Substitutions in a minibinder against an AraC-type domain protein

The target is an AraC-type arabinose-binding/dimerisation domain-containing protein from Chromobacterium.

Target sequence: MALILAGQAFDADAFDAPVIGIAADMGVHDSGRHCHQRHQLLFAAAGCITIELADTLCLLPPSRAAWIPAGTAHRALMRGVVAYRSLYFAPELPFPAPPLQVLEVNPLLREVIERMAFWPWMSRPSGSGACWRYSRGIAGG

Starting binder sequence: MREREARERFRRLRARLEREARDPVMRKLFDRFMKSVEGEEGEREIEMALSDFLIEALQYILEKR

Computed backbone of the complex, before any changes:
């Protein structure tokens, strides 16, 4: 199930698929500063996400997504209701290696992100992912 | 839910691209995706094809930066 509940444990690095998506309806949420091995495309279909990097803040209104390369430390803040969408890409995929960057989300990309974020996983995350500690549960949902 | 929702989103994607495909590279990538799912009814096969399309589209977008 790619739609997850607030507070549901999720470890993007526990999956074998080339691309994994999640969708969630978030209220006030703070991911905490973290990183993961997969590249991430982070998008809000509604609402606004603030991404905190080392010394910079990036705002993501619904027209923009953040490309977060593998291993990049970041923190996502949501101060209101957000239709959260994230896609996680296997680190061995041959993407260019830029730093984190913000992309315009054209209508084609938006439809693809929505489809992949809601697509049910083949049900077997490797349940033994030890990295779940930085994805602590969220009150409310 | 899965197959029906997948077909509806697929239909939306096709209509959107036909209206907004101005980039020849993106059009070529989408046409390849459409050909790869022609006649496919399996949800997993469609998902794999969509993943391949997304990966290629992002590679292109990120390289042009």
């Amino acid at each position: 199930m790619a739609l997850i509940l607030a507070g549901q444990a999720f470890d993007a690095d526990a999956f074998d698929a080339p691309v994994i998506g999640i969708a969630a309806d978030m209220g006030v949420h703070d991911s905490g500063r973290h990183c993961h091995q997969r590249h991430q495309l982070l998008f809000a279909a509604a609402g606004c996400i603030t991404i905190e990097l080392a010394d910079t803040l990036c705002l993501l209104p619904p027209s923009r997504a953040a490309w977060i390369p593998a291993g990049t430390a970041h923190r996502a803040l949501m101060r209101g209701v957000v239709a959260y969408r994230s896609l996680y890409f296997a680190p061995e995929l041959p993407f260019p290696a830029p730093p984190l960057q913000v992309l315009e989300v054209n209508p084609l990309l938006r439809e693809v992100i929505e489809r992949m974020a809601f697509w049910p996983w083949m049900s077997r995350p490797s349940g033994s992912g030890a990295c779940w500690r930085y994805s602590r549960g969220i009150a409310g949902g | 839910m899965r197959e029906r929702e997948a077909r509806e989103r697929f239909r939306r994607l096709r209509a959107r691209l036909e209206r907004e495909a101005r980039d020849p590279v993106m059009r070529k990538l989408f046409d390849r995706f459409m050909k790869s799912v022609e006649g496919e009814e399996g949800e997993r096969e469609i998902e794999m094809a969509l993943s391949d399309f997304l990966i290629e589209a992002l590679q292109y977008i990120l390289e042009k930066r």

All structures and outcomes described here are computed predictions, and none has been measured.

1. The binder substitution R44Q leaves the ranking essentially unchanged. Neither arginine nor glutamine makes a lasting contact with the target from this position in helix 3, so the charge appears dispensable here. The starting design remains the parent sequence, from which each variant is made and against which it is judged.

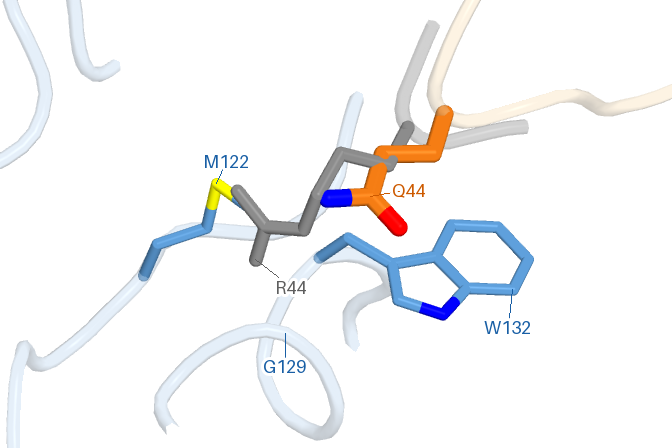
R44Q with target M122, G129 and W132; in close-ups the old side chain is gray, the new one orange and the target's residues blue. Dashes in these pictures mark polar contacts in a single prediction; the text goes by what most predictions agree on, which may be fewer bonds.

2. Q59P, also in helix 3, ranks lower and is discarded. The glutamine hydrogen-bonds to the backbone of target P94 and lies against target F95, whereas proline keeps only the F95 contact. The missing bond may contribute, as may proline's tendency to distort a helix, since binder F53, I55 and L58 also change their contacts.

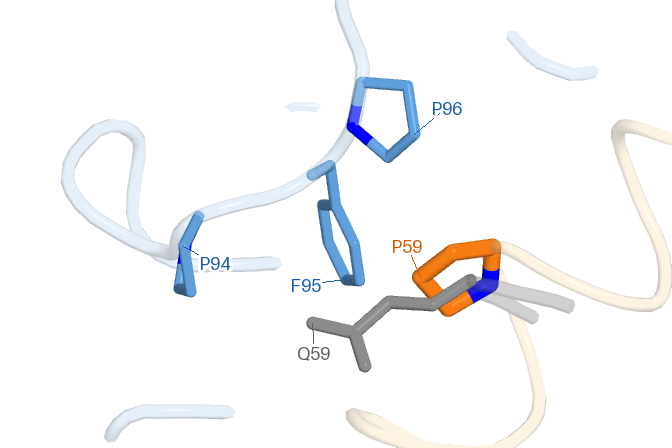
Q59P with target P94, F95 and P96.

3. L58E produces a large predicted loss and is not kept. In the parent sequence this helix 3 leucine rests against target L41 and F89, but with glutamate the binder cannot be placed reliably on the target. The likely cause is the cost of burying a charge among hydrophobic side chains.

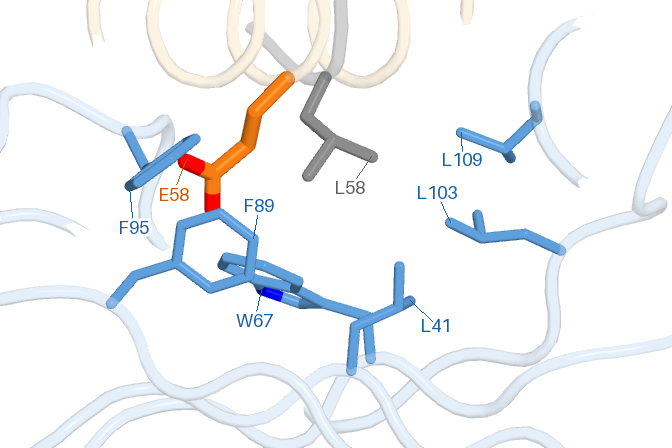
L58E, laid onto the parent's pose, with target L41, W67, F89, F95, L103 and L109.

4. The variant E47H ranks higher and becomes the parent sequence. From helix 3, glutamate meets only target W119, while histidine reaches both W119 and M116. A largely neutral aromatic ring plausibly suits tryptophan and methionine better than a carboxylate does. Binder S51 also gains contact with target M116, and binder F30 with target L108.

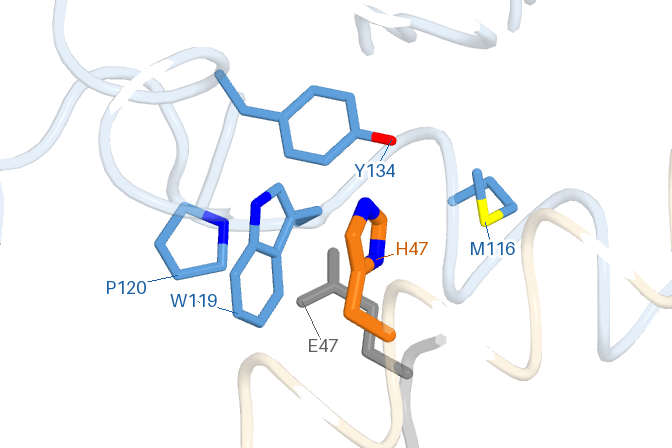
E47H with target M116, W119, P120 and Y134.

5. I55W is a predicted loss, so isoleucine stays. This helix 3 residue sits among target V19, F89 and L93. Tryptophan gives up V19 but adds target H39, W67 and a hydrogen bond to the P94 backbone. Its bulk may shift the binder, as the salt bridge from binder R9 to target E111 disappears, so a wider reach need not mean a better fit.

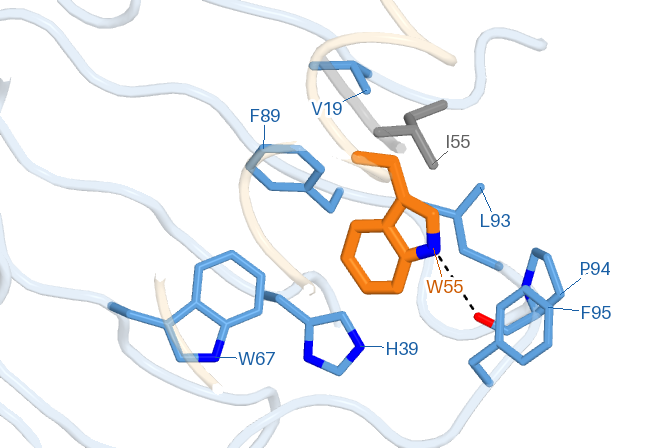
I55W with target V19, H39, W67, F89, L93, P94 and F95.

6. E43G and L62I together, both in helix 3, rank level with the parent sequence, and neither is retained. Glycine loses most of the contact with target W119. Isoleucine keeps target W67 and P96, and exchanges Q101 and L103 for F95 and P98. Both changes may be tolerated, though this variant alone cannot exclude opposing effects.

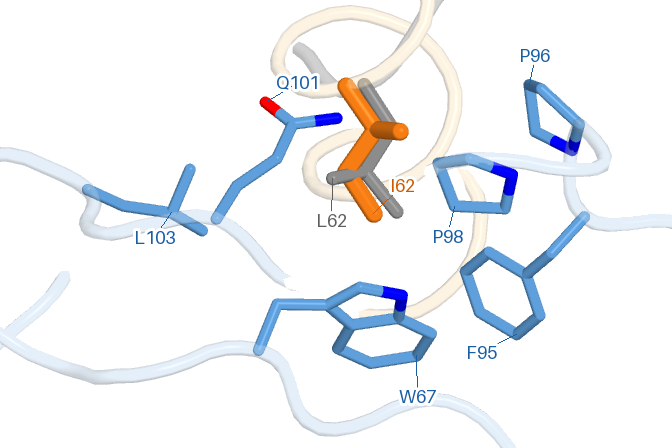
L62I with target W67, F95, P96, P98, Q101 and L103.

7. F30Y, in helix 2, makes no appreciable difference and is set aside. Phenylalanine touches target L108, while tyrosine has no persistent partner on the target. That contact therefore seems to contribute little.

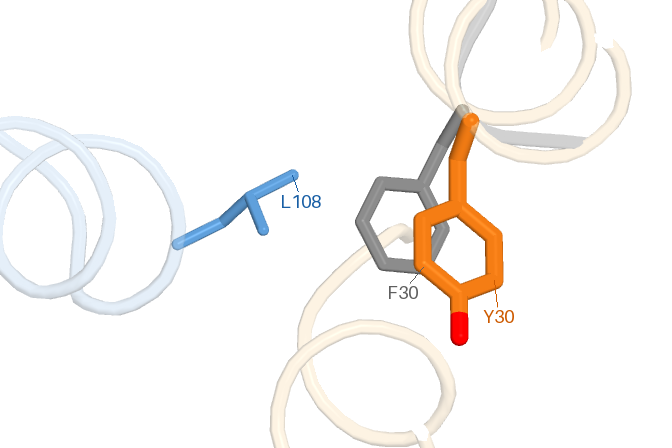
F30Y with target L108.

8. R16L brings a large predicted gain and joins E47H in the parent sequence. The helix 1 arginine contacts only target P107, whereas leucine lies against P107, L108 and E111. A compact nonpolar side chain probably fits this proline and leucine surface better. The neighbouring arginines also rearrange: binder R12 takes over the salt bridge to target E111 from binder R9, which now forms a backbone hydrogen bond with target R115.

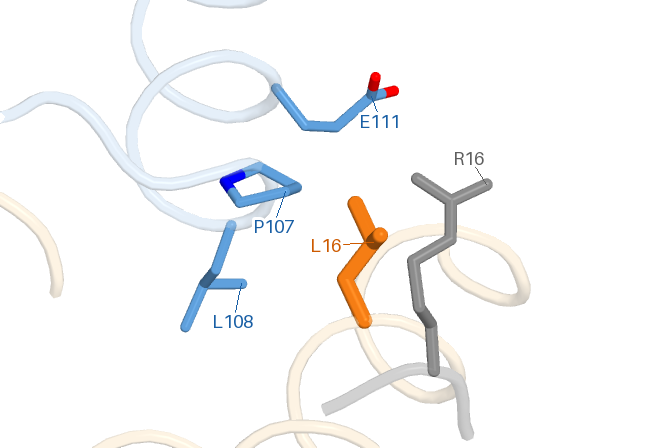
R16L, with the old binder laid onto the new pose, beside target P107, L108 and E111.

9. On its own, L62I is neutral, and leucine is retained. Isoleucine preserves the contacts with target W67, F95, P96 and L103, losing only Q101. This mostly hydrophobic patch appears to accept either branching pattern.

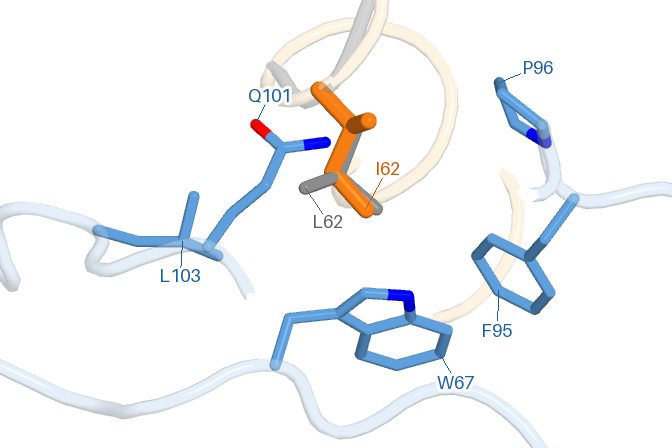
L62I with target W67, F95, P96, Q101 and L103.

10. The variant combining R9G and L13N ranks far lower and is dropped. In helix 1, position 9 loses its backbone hydrogen bond with target R115, and position 13, which lay against target E111 and R115, now only grazes E111. Binder R12 also loses its salt bridge. Both new residues favor helices less than those they replace, so lost packing and a less stable helix may both matter, but the two substitutions cannot be separated.

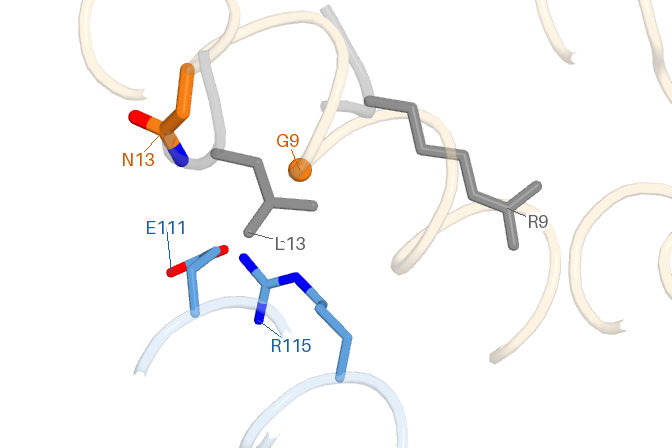
R9G and L13N, with the old binder laid onto the new pose, beside target E111 and R115.

11. With R12H and S51L the ranking hardly moves, and the parent sequence stands. In helix 1, histidine still touches target E111 but forms no salt bridge. In helix 3, leucine keeps the serine's contact with target V19 and adds P18, M116 and W121. New hydrophobic packing may offset the lost charge pair, or neither may matter much.

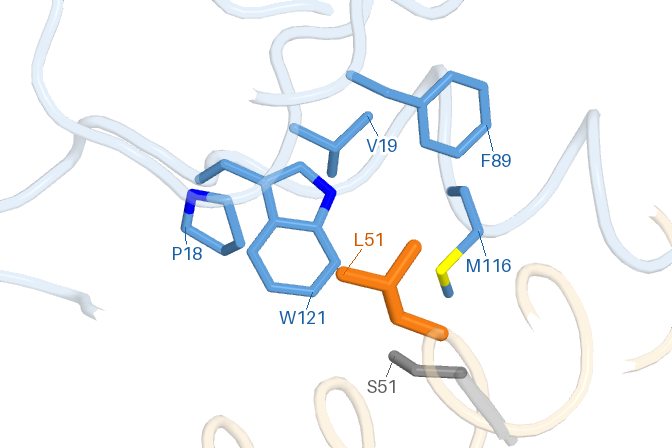
S51L with target P18, V19, F89, M116 and W121.

12. A predicted loss follows from L50F, which is not carried forward. The helix 3 leucine contacts target M116 and W119, and phenylalanine keeps both while adding V112 and R115. These contacts do not explain the result, although the rigid ring may be harder to accommodate.

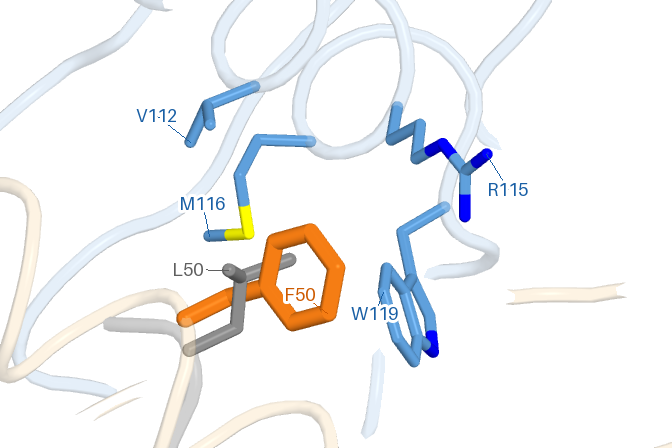
L50F with target V112, R115, M116 and W119.

13. L17A, in helix 1, ranks about the same and is not adopted. Alanine scarcely reaches target L108, against which the leucine rests. Binder F30 comes into contact with that same residue, which may compensate for the shorter side chain.

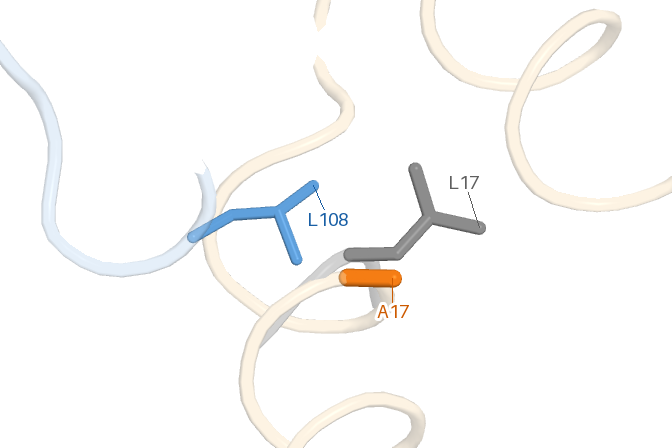
L17A with target L108.

14. H47S paired with E63D ranks lower, leaving the parent sequence unchanged. Serine hydrogen-bonds to target W119 and touches W121, but loses the histidine's contact with target M116, while binder I46 and L50 lose W119. Further along helix 3, either acid at position 63 only brushes target P96. The contacts suggest position 47 as the source of the loss, though no variant isolates it.

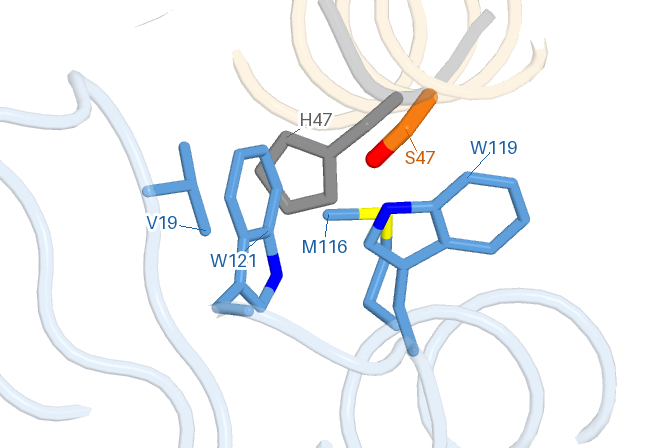
H47S with target V19, M116, W119 and W121.

15. M48A has no clear effect on the ranking, and methionine stays. Shortening this helix 3 side chain removes its contact with target P18, which is apparently peripheral to the interface.

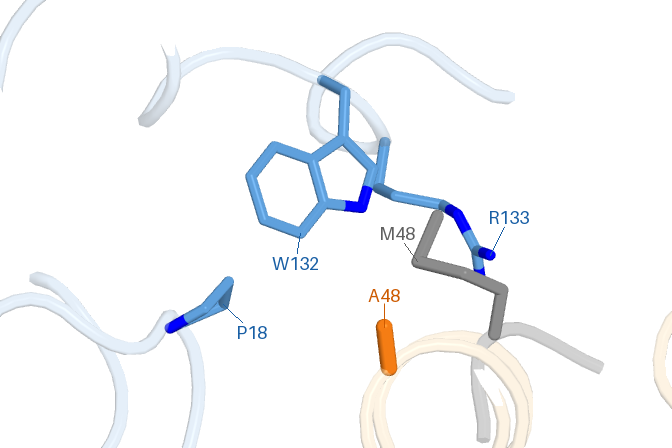
M48A with target P18, W132 and R133.

16. Q59N ranks alongside the parent sequence and is not kept. The shorter amide remains against target F95 but no longer bonds to the backbone of target P94. Because that bond can be lost without evident cost, the lower ranking of Q59P more probably reflects proline's effect on the helix.

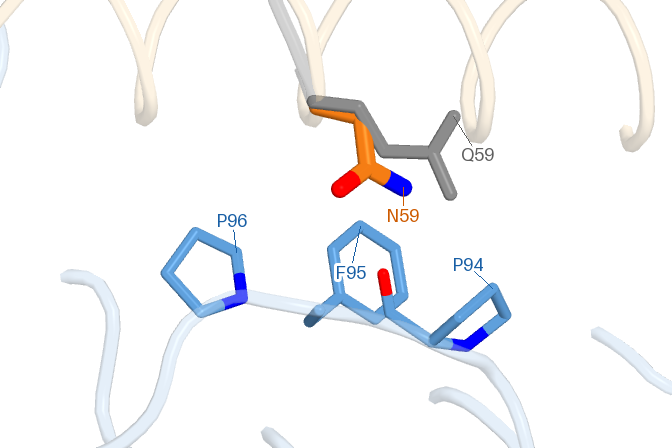
Q59N with target P94, F95 and P96.

17. A57M and R65N together yield a predicted gain, and both enter the parent sequence. Alanine in helix 3 has no regular target contact, whereas methionine extends to target L108 and L109. At the binder's C-terminus, arginine hydrogen-bonds to target Q101 and the V102 backbone and lies against L103, while asparagine only skims Q101 and L103. The added hydrophobic packing is the more obvious explanation, but neither substitution is tested alone.

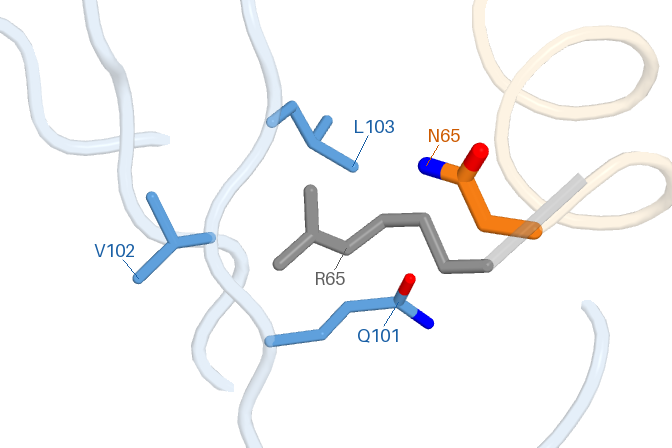
R65N with target Q101, V102 and L103.

18. F10M ranks far lower and is rejected. The helix 1 phenylalanine lies against target R115, and methionine makes no consistent target contact. Binder R9 loses its backbone hydrogen bond with R115 and brings its own positive charge close to that residue, while binder L13 and L17 lose target R115 and L108, respectively. The aromatic ring may thus help hold helix 1 in position.

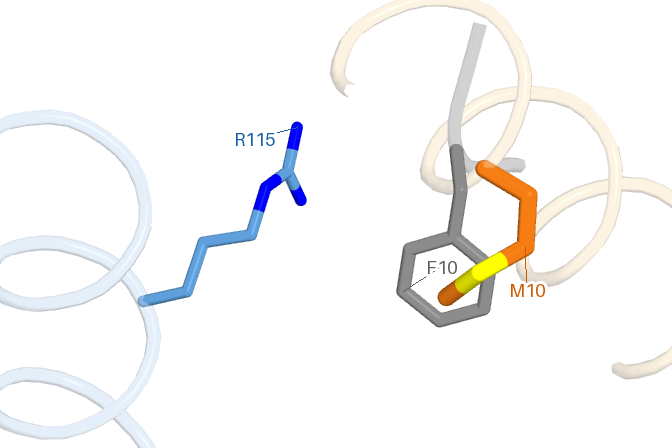
F10M with target R115.

The best design overall is variant 17, which carries R16L, E47H, A57M and R65N. It ranks far higher than the starting design, and its interface is predicted with confidence.

Final binder sequence: MREREARERFRRLRALLEREARDPVMRKLFDRFMKSVEGEEGEREIHMALSDFLIEMLQYILEKN

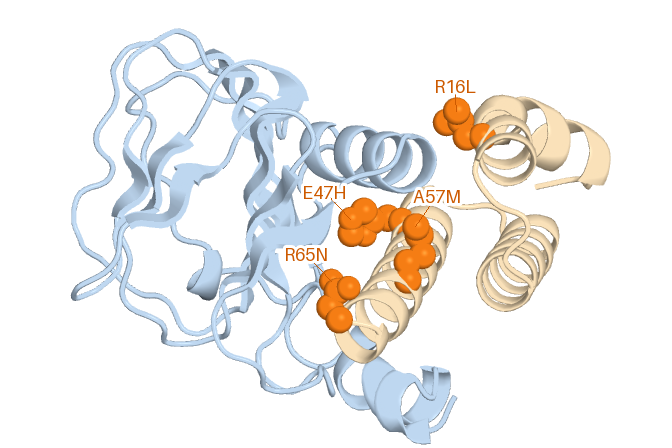
The final complex, with the target pale blue, the binder pale orange and the side chains that differ from the start as orange spheres.

The predictions favor a binder that presents a mainly hydrophobic face from helices 1 and 3. On helix 1, they favor leucine over arginine at position 16, against target P107, L108 and E111, and phenylalanine over methionine at position 10, beside target R115. Binder R9 and L13, which meet the target around E111 and R115, are best kept, although the evidence concerns them only as a pair.

On helix 3, the predictions favor histidine at position 47 against target M116 and W119, and medium-sized aliphatic side chains along the rest of the face: binder L50 at the same patch, I55 at target V19, F89 and L93, and L58 at target L41 and F89. Methionine at position 57, reaching target L108 and L109, is favored in combination with binder N65. Binder positions 17, 30, 44, 48 and 62 tolerate the substitutions tried, and position 59 accepts either amide.

The changes to avoid are a charge at binder position 58, proline at 59, large aromatic rings at 50 or 55, and glycine at 9 combined with asparagine at 13. In these models, the target appears to favor side chains of suitable size and chemistry over those that simply touch more of its surface.